A lone cysteine sits on the first helix of KhpA, a bacterial RNA-binding protein and our target. That helix, a short turn and a neighbouring strand form an acidic site, which we approach with a nanobody. All structures and outcomes here are computed, and none has been tested at the bench.

Target sequence: MEELVCYIVSKLVDNPDAVEVIETREEDRVHIQVYIAPEDMGKVIGRQGKIARSIRSIIKAVGTKEQVMVSVDFDERER

Starting nanobody: QVQLVESGGGSVQAGGSLRLSCAASGNISSIKTMGWFRQGPGKEREGVASILTAFGLTYYTDSVKGRFTISQDNAKNTIYLQMNSLKPEDTAMYFCAGYSHNLLGFGKLDKYDYWGRGTQVTVSS

Here is the predicted structure of the unmutated complex.
Amino acid sequence: MEELVCYIVSKLVDNPDAVEVIETREEDRVHIQVYIAPEDMGKVIGRQGKIARSIRSIIKAVGTKEQVMVSVDFDERER
Amino acid sequence: QVQLVESGGGSVQAGGSLRLSCAASGNISSIKTMGWFRQGPGKEREGVASILTAFGLTYYTDSVKGRFTISQDNAKNTIYLQMNSLKPEDTAMYFCAGYSHNLLGFGKLDKYDYWGRGTQVTVSS
């Protein structure tokens, strides 16, 4: 799951050095935290959040198939 | 808990090639990002190449693109740095580093939990 997130985000951002993807697993729950440079945030979120919602939908479909509850959050990288 | 050991350094004339290896041992399943860093005389340590070990996504600093290639052999828990068309400016101590999460670039040096001792690469003109 996190590998798809890493791949998709790598195609969207101009500043990969600020990008970190952290996966946390607890039983049947998976949380994927994505940190992105402020200047790339719009590229990942998309107009009206459409890209971020598409990413979440893809990852939730994978999670459903693997019988885990998945969440994905996008946040700006602290400086 | 994780040990990184570099090898393959040495002296070579400009235009030559070297292949560095970094063997990982210990609790290696926790390592998601590995990278090569270098530090030249009187300079700060800088990123050279990195790889996300689970799926092989790579990143390179601009000065080495097209000349250096990072790769991995998961069966041997080893990453490599193939260095071609070497220049005197590539002279440095080369370090292998590891981190427990996915970094799409090099990130910051203080993110990496594990470091090797380094291997010297010297390129003479």
């Amino acid at each position: 799951m996190e590998e798809l997130v890493c791949y998709i985000v790598s195609k969207l951002v101009d500043n990969p050095d600020a990008v970190e993807v952290i996966e946390t697993r607890e039983e049947d729950r998976v949380h994927i935290q994505v940190y992105i440079a402020p200047e790339d945030m719009g590229k990942v979120i998309g107009r009206q959040g459409k890209i971020a919602r598409s990413i979440r939908s893809i990852i939730k479909a994978v999670g459903t198939k693997e019988q885990v509850m998945v969440s994905v959050d996008f946040d700006e990288r602290e400086r | 808990q994780v040990q990184l050991v570099e090898s393959g350094g040495g002296s070579v004339q400009a235009g030559g090639s070297l292949r560095l290896s970094c063997a990982a041992s210990g609790n290696i399943s926790s390592i998601k990002t590995m990278g090569w860093f270098r530090q030249g005389p009187g300079k700060e340590r800088e990123g050279v190449a990195s790889i996300l070990t689970a799926f092989g996504l790579t990143y390179y600093t601009d000065s080495v693109k097209g000349r250096f290639t990072i790769s991995q052999d998961n069966a041997k828990n080893t990453i490599y740095l193939q260095m071609n068309s070497l220049k005197p400016e590539d002279t440095a101590m080369y370090f292998c580093a590891g981190y427990s999460h996915n970094l799409l670039g090099f990130g910051k040096l203080d993110k990496y939990d594990y470091w090797g001792r380094g291997t010297q690469v010297t390129v003479s003109s």

Numbering runs sequentially along each chain, with no antibody scheme. The cysteine, target C6, touches binder L52 and F55 in CDR2 and N102 and L104 in CDR3. The CDR3 backbone pairs with target V19 and V21, while binder K32 and K111 form salt bridges with target E2 and E20, respectively. Each mutant is made from the best design so far, the incumbent, and judged against it.

## Mutant 1: F106 and K108

What happens if we make F106→V and K108→Q in CDR3?

Result: Predicted affinity rises, and this becomes the incumbent. K108 only grazes target R79, whereas Q108 hydrogen-bonds to the backbone of target D17 and V19. Position 106 keeps its backbone bond to D17, and binder G107 adds another. Glutamine's amide plausibly suits this exposed backbone, though the two changes share the credit.

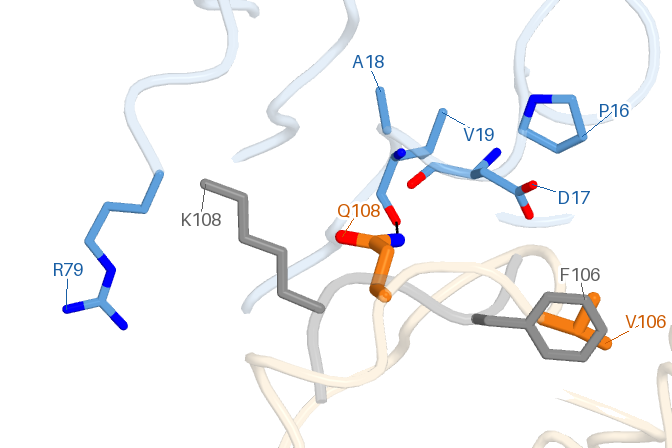
K108→Q and F106→V near target D17, V19 and R79, with old side chains gray, new ones orange and target residues blue. Only one of the repeated predictions is pictured each time, with dashes for its possible hydrogen bonds; the discussion ignores those that don't recur across predictions.

## Mutant 2: G105 and K111

How does CDR3 respond to G105→L with K111→T?

Result: Computed binding goes down sharply, with no reliable pose. In the incumbent, G105 skims target P16 and D17, and K111 pairs with target E20. Crowding the turn or removing the charge could be responsible.

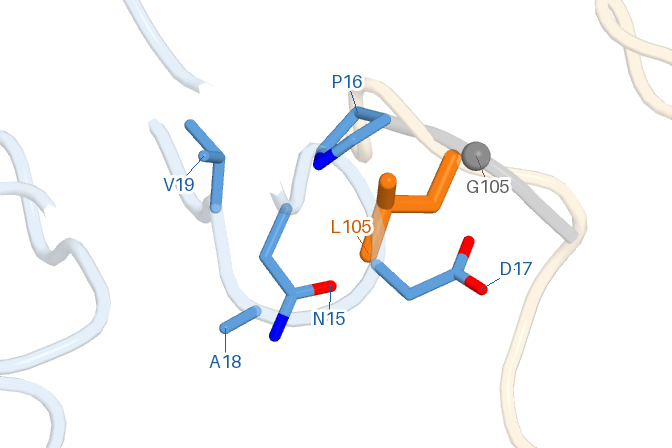
G105→L laid onto the earlier design's pose, near target P16 and D17.

## Mutant 3: L52

What do you expect from L52→Q alone, in CDR2?

Result: Predicted binding is stronger, and Q52 is carried forward. Leucine rests against target C6, while glutamine hardly reaches it. Binder F55 meanwhile trades target C6 for Y7. The benefit may come from that rearrangement, since Q52 itself makes so little contact.

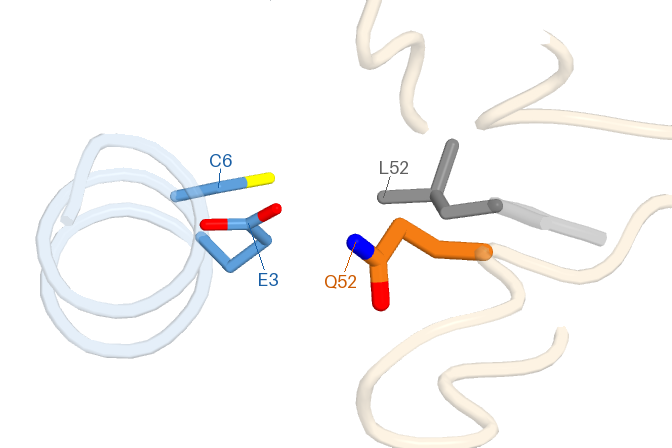
L52→Q beside target E3 and C6.

## Mutant 4: K32 and L103

Where do K32→N in CDR1 and L103→A in CDR3 take us?

Result: The pair is predicted to be tolerated, without displacing the incumbent. The salt bridge to target E2 goes, as does leucine's packing against target E20. Binder H101 and N102 gain hydrogen bonds to E2, which may compensate.

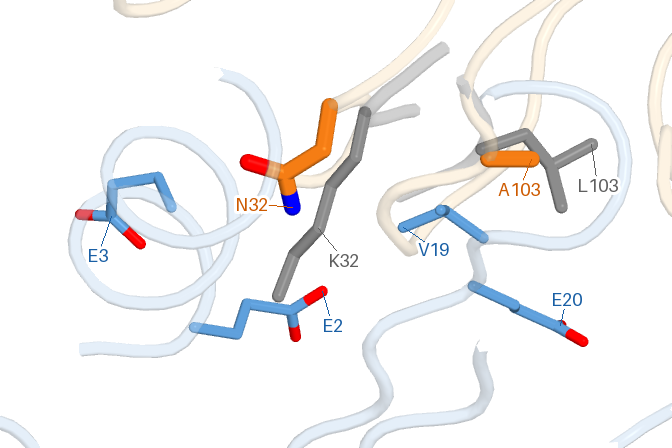
K32→N and L103→A with target E2, E3, V19 and E20.

## Mutant 5: L57 and Y59

Suppose CDR2 gains an amide through L57→Q and sheds a hydroxyl through Y59→F. What follows?

Result: Predicted affinity decreases, so neither is kept. Position 57 exchanges packing against target Y7 for a hydrogen bond to target S10, while F59 still meets target P16. An exposed hydrogen bond may be poor payment for nonpolar contact, although the missing hydroxyl could also matter.

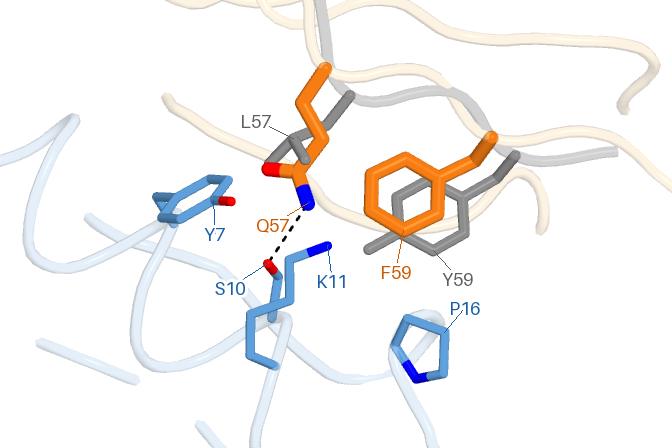
L57→Q and Y59→F near target Y7, S10 and P16.

## Mutant 6: K32 and N102

What about K32→D in CDR1 together with N102→Y in CDR3?

Result: Computed binding holds about level, and the incumbent stays. D32 puts a negative charge beside target E2, where there was a salt bridge. Y102 lies against target E2, E3 and C6 and keeps the backbone pairing with V21, so added packing may offset the repulsion.

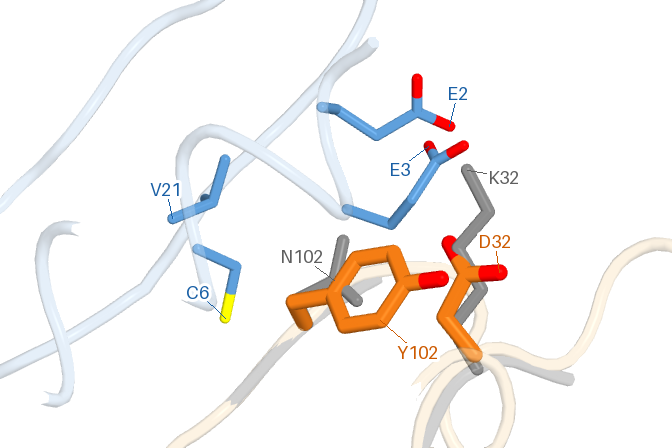
N102→Y and K32→D with target E2, E3, C6 and V21.

## Mutant 7: Y59 and L103

How do two asparagines fare, Y59→N in CDR2 and L103→N in CDR3?

Result: Predicted affinity falls steeply, and both are dropped. N59 gives up target P16 for a hydrogen bond to D17, and N103 scarcely meets target E20. Binder V106, G107 and Q108 all lose hydrogen bonds to D17. Since alanine at 103 is tolerated in mutant 4, the missing ring or the disturbed loop seems a likelier cause than lost leucine packing.

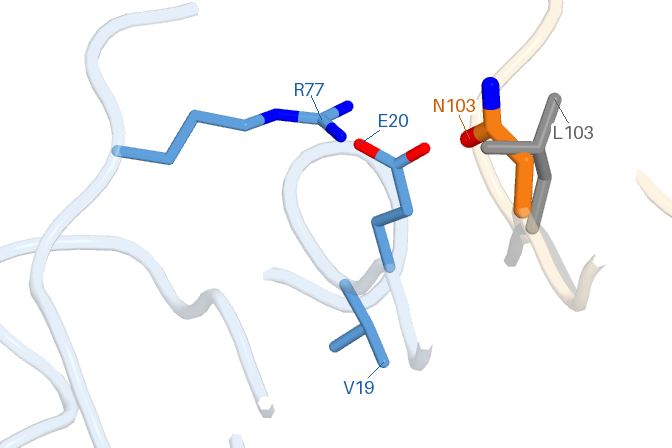
L103→N near target V19, E20 and R77.

## Mutant 8: F55 and G105

What comes of F55→Y in CDR2 plus G105→I in CDR3?

Result: The pair is predicted to be severely damaging, leaving no dependable pose. The incumbent's F55 nestles against target E3, L4 and Y7, where a hydroxyl might fit badly. As in mutant 2, a bulky residue also replaces the glycine beside target P16 and D17, which hints that the turn needs glycine's small size or flexibility.

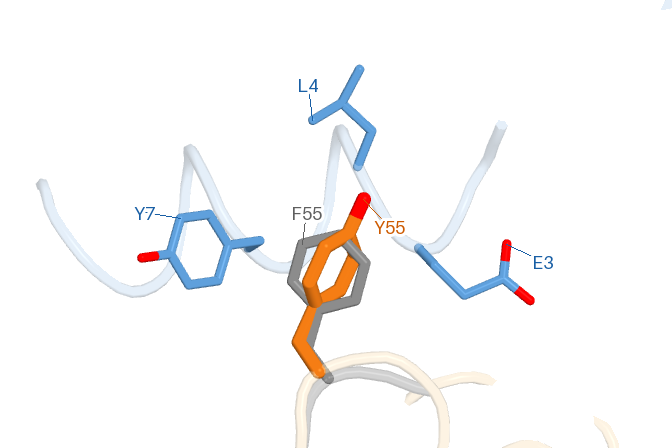
F55→Y beside target E3, L4 and Y7.

## Mutant 9: L57 and G107

And if we enlarge two residues, with L57→F in CDR2 and G107→M in CDR3?

Result: Predicted binding is much weaker, and the nanobody cannot be placed with confidence. In the incumbent, L57 touches target Y7 and the G107 backbone bonds to target D17. Methionine may distort the loop, or the ring may crowd the helix.

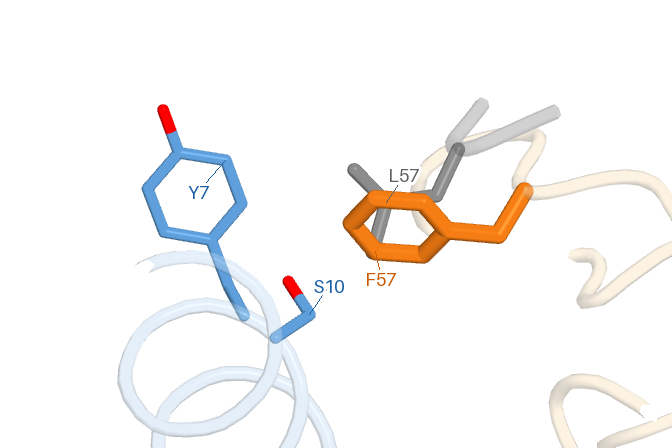
L57→F near target Y7 and S10.

## Mutant 10: N102 and K111

Which way do N102→H and K111→D, both in CDR3, move the prediction?

Result: Computed binding goes far down, and no trustworthy pose emerges. N102 contacts target C6 and V21 in the incumbent, but mutant 6 shows that a ring can fit there. Suspicion therefore leans toward D111, which would present a negative charge to target E20 in place of a salt bridge.

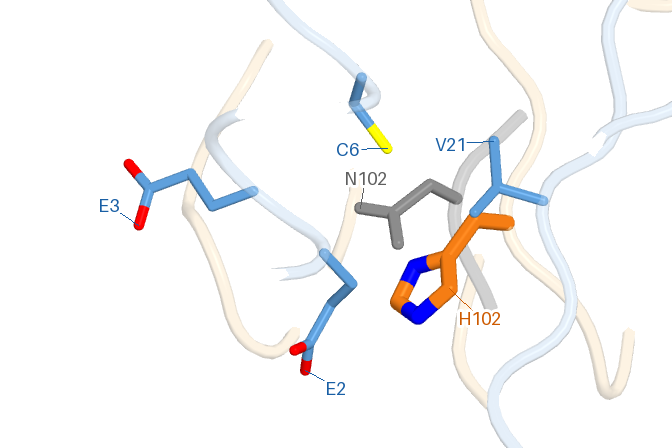
N102→H with target E2, E3, C6 and V21.

## Mutant 11: L103 and K111

What would you predict for L103→Q and K111→Y in CDR3?

Result: Predicted affinity decreases greatly, so the incumbent stands. Y111 cannot replace the salt bridge to target E20. Q103 leaves E20 and bonds to the backbone of target D17 and V19, while binder G107 and Q108 lose their hold on D17. The two glutamines may be competing for the same backbone.

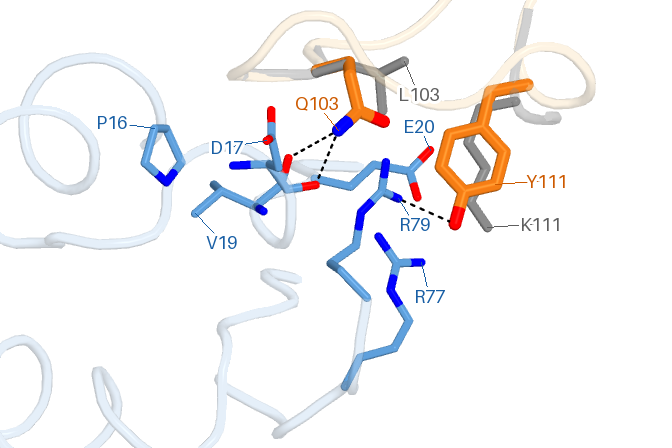
L103→Q and K111→Y near target D17, V19, E20 and R77.

## Mutant 12: Q108 and K111

How about Q108→S and K111→R, again in CDR3?

Result: Predicted binding is far weaker, and neither change survives. Arginine keeps the salt bridge to target E20 and, like lysine, sits near target R77. Serine loses glutamine's bonds to target D17 and V19, and binder V106 and G107 let go of D17 too. This suggests that glutamine's reach supports the whole turn, though arginine may contribute to the loss.

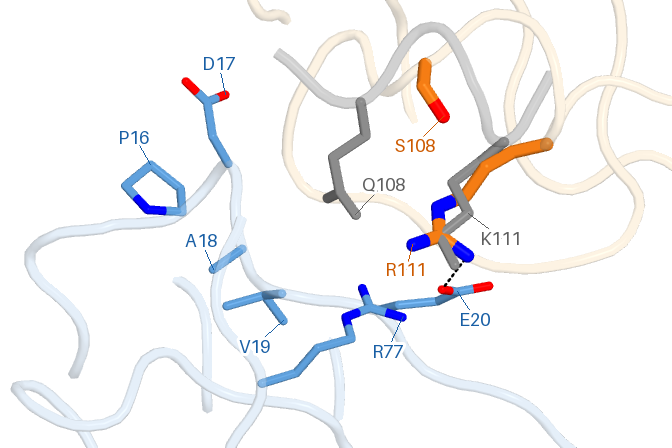
Q108→S and K111→R with target D17, V19, E20 and R77.

## Mutant 13: F55

What does a larger ring do in CDR2, with F55→W alone?

Result: Computed binding goes down, and phenylalanine stays. Tryptophan retains target E3 and L4 but loses Y7, as does binder L57. New contacts from binder K32 to target E23 and from binder Q52 to target C6 apparently do not make up for uncovering the tyrosine.

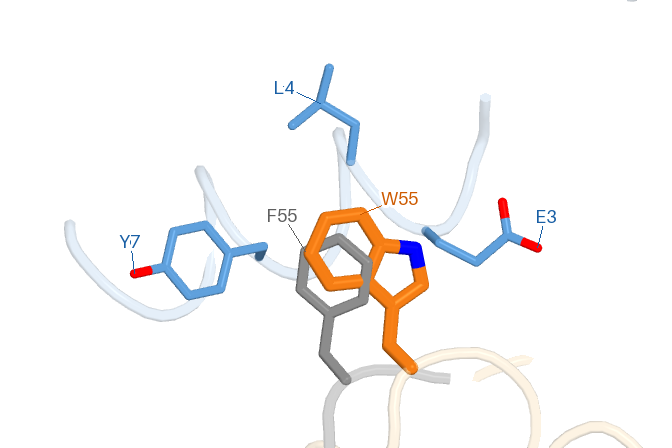
F55→W beside target E3, L4 and Y7.

## Mutant 14: Y59 and L104

Now take Y59→M in CDR2 and L104→K in CDR3. What is your guess?

Result: Predicted affinity falls a long way, and the pose becomes uncertain. The incumbent's L104 sits among target C6, S10, P16 and V19, with binder Y59 also against P16. Burying a charge in that largely nonpolar hollow is probably costly, and removing the ring may add to the cost.

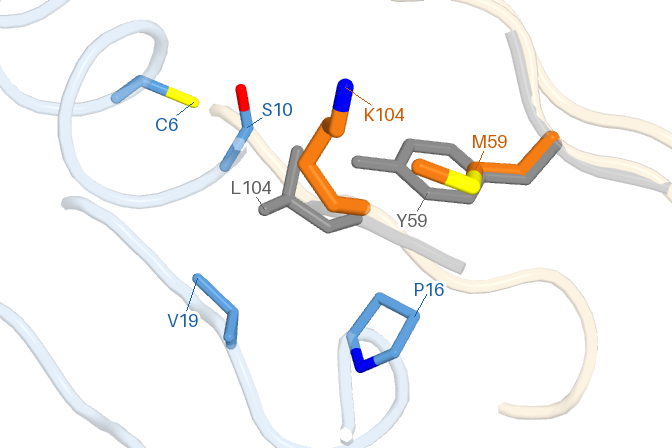
L104→K and Y59→M laid onto the earlier design's pose, by target C6, S10, P16 and V19.

## Mutant 15: F55 and L104

What happens with F55→H in CDR2 and L104→R in CDR3?

Result: These changes are predicted to be highly damaging, with no settled pose to inspect. Histidine makes the ring facing target L4 and Y7 more polar, and arginine brings charge to the hollow between target C6 and V19. A preference for nonpolar residues at 104 would fit both this mutant and the previous one, though neither isolates it.

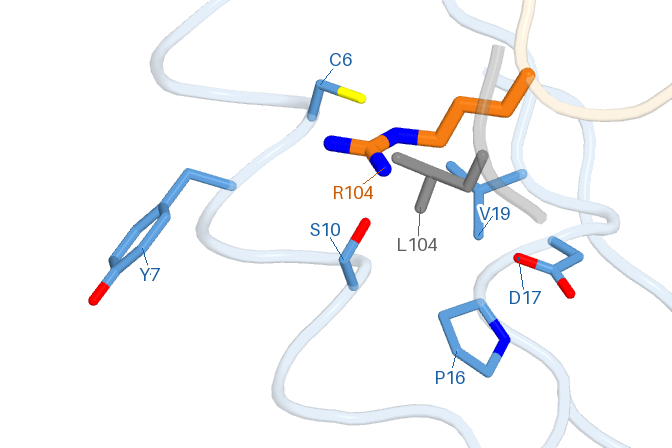
L104→R among target C6, S10, P16 and V19.

## Mutant 16: N102 and V106

What do two hydroxyls do in CDR3, through N102→S and V106→T?

Result: Predicted affinity increases, giving a new incumbent. S102 keeps the contact with target C6 and the backbone pairing with V21, and adds side-chain and backbone hydrogen bonds to target E2. Binder H101 also engages E2, and T106 retains the backbone bond to target D17. The network around E2 is a plausible cause, but serine is not tested apart from threonine.

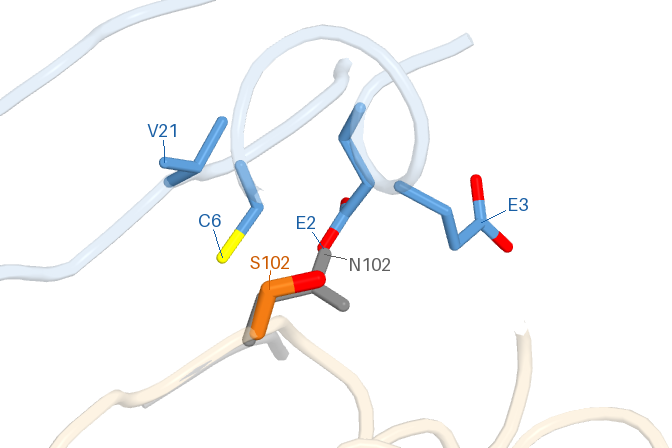
N102→S with target E2, E3, C6 and V21.

## What the target asks for

Mutant 16 is the best design overall, carrying L52→Q, N102→S, F106→T (by way of valine) and K108→Q. Its predicted binding is far stronger than that of the start, and its interface is modelled with confidence.

Final nanobody: QVQLVESGGGSVQAGGSLRLSCAASGNISSIKTMGWFRQGPGKEREGVASIQTAFGLTYYTDSVKGRFTISQDNAKNTIYLQMNSLKPEDTAMYFCAGYSHSLLGTGQLDKYDYWGRGTQVTVSS

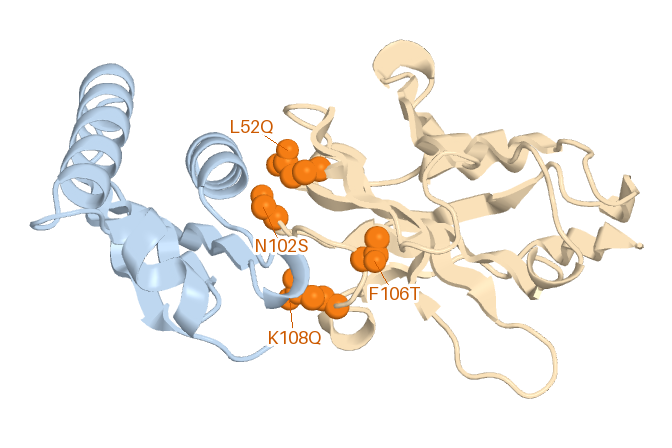
The whole final complex, with the target pale blue, the binder pale orange and side chains that differ from the start as orange spheres.

The predictions favor a CDR3 that pairs its backbone with target V19 and V21 and sets a leucine, at 104, into the hollow beside target C6. Around target D17 they favor glycines at binder 105 and 107 and a glutamine at 108, long enough to reach the target backbone. Lysine at 111 suits target E20, and serine at 102 suits target E2. Binder positions 32 and 103 appear more forgiving, though mutants with an amide at 103 fare badly.

In CDR2, the predictions prefer F55 and L57 against target Y7, Y59 against target P16, and glutamine over leucine at 52. They argue against tryptophan at 55 and, less certainly because these changes come in pairs, against positive charge at 104, bulk at 105 or 107, a short side chain at 108 and any of the tested replacements for K111.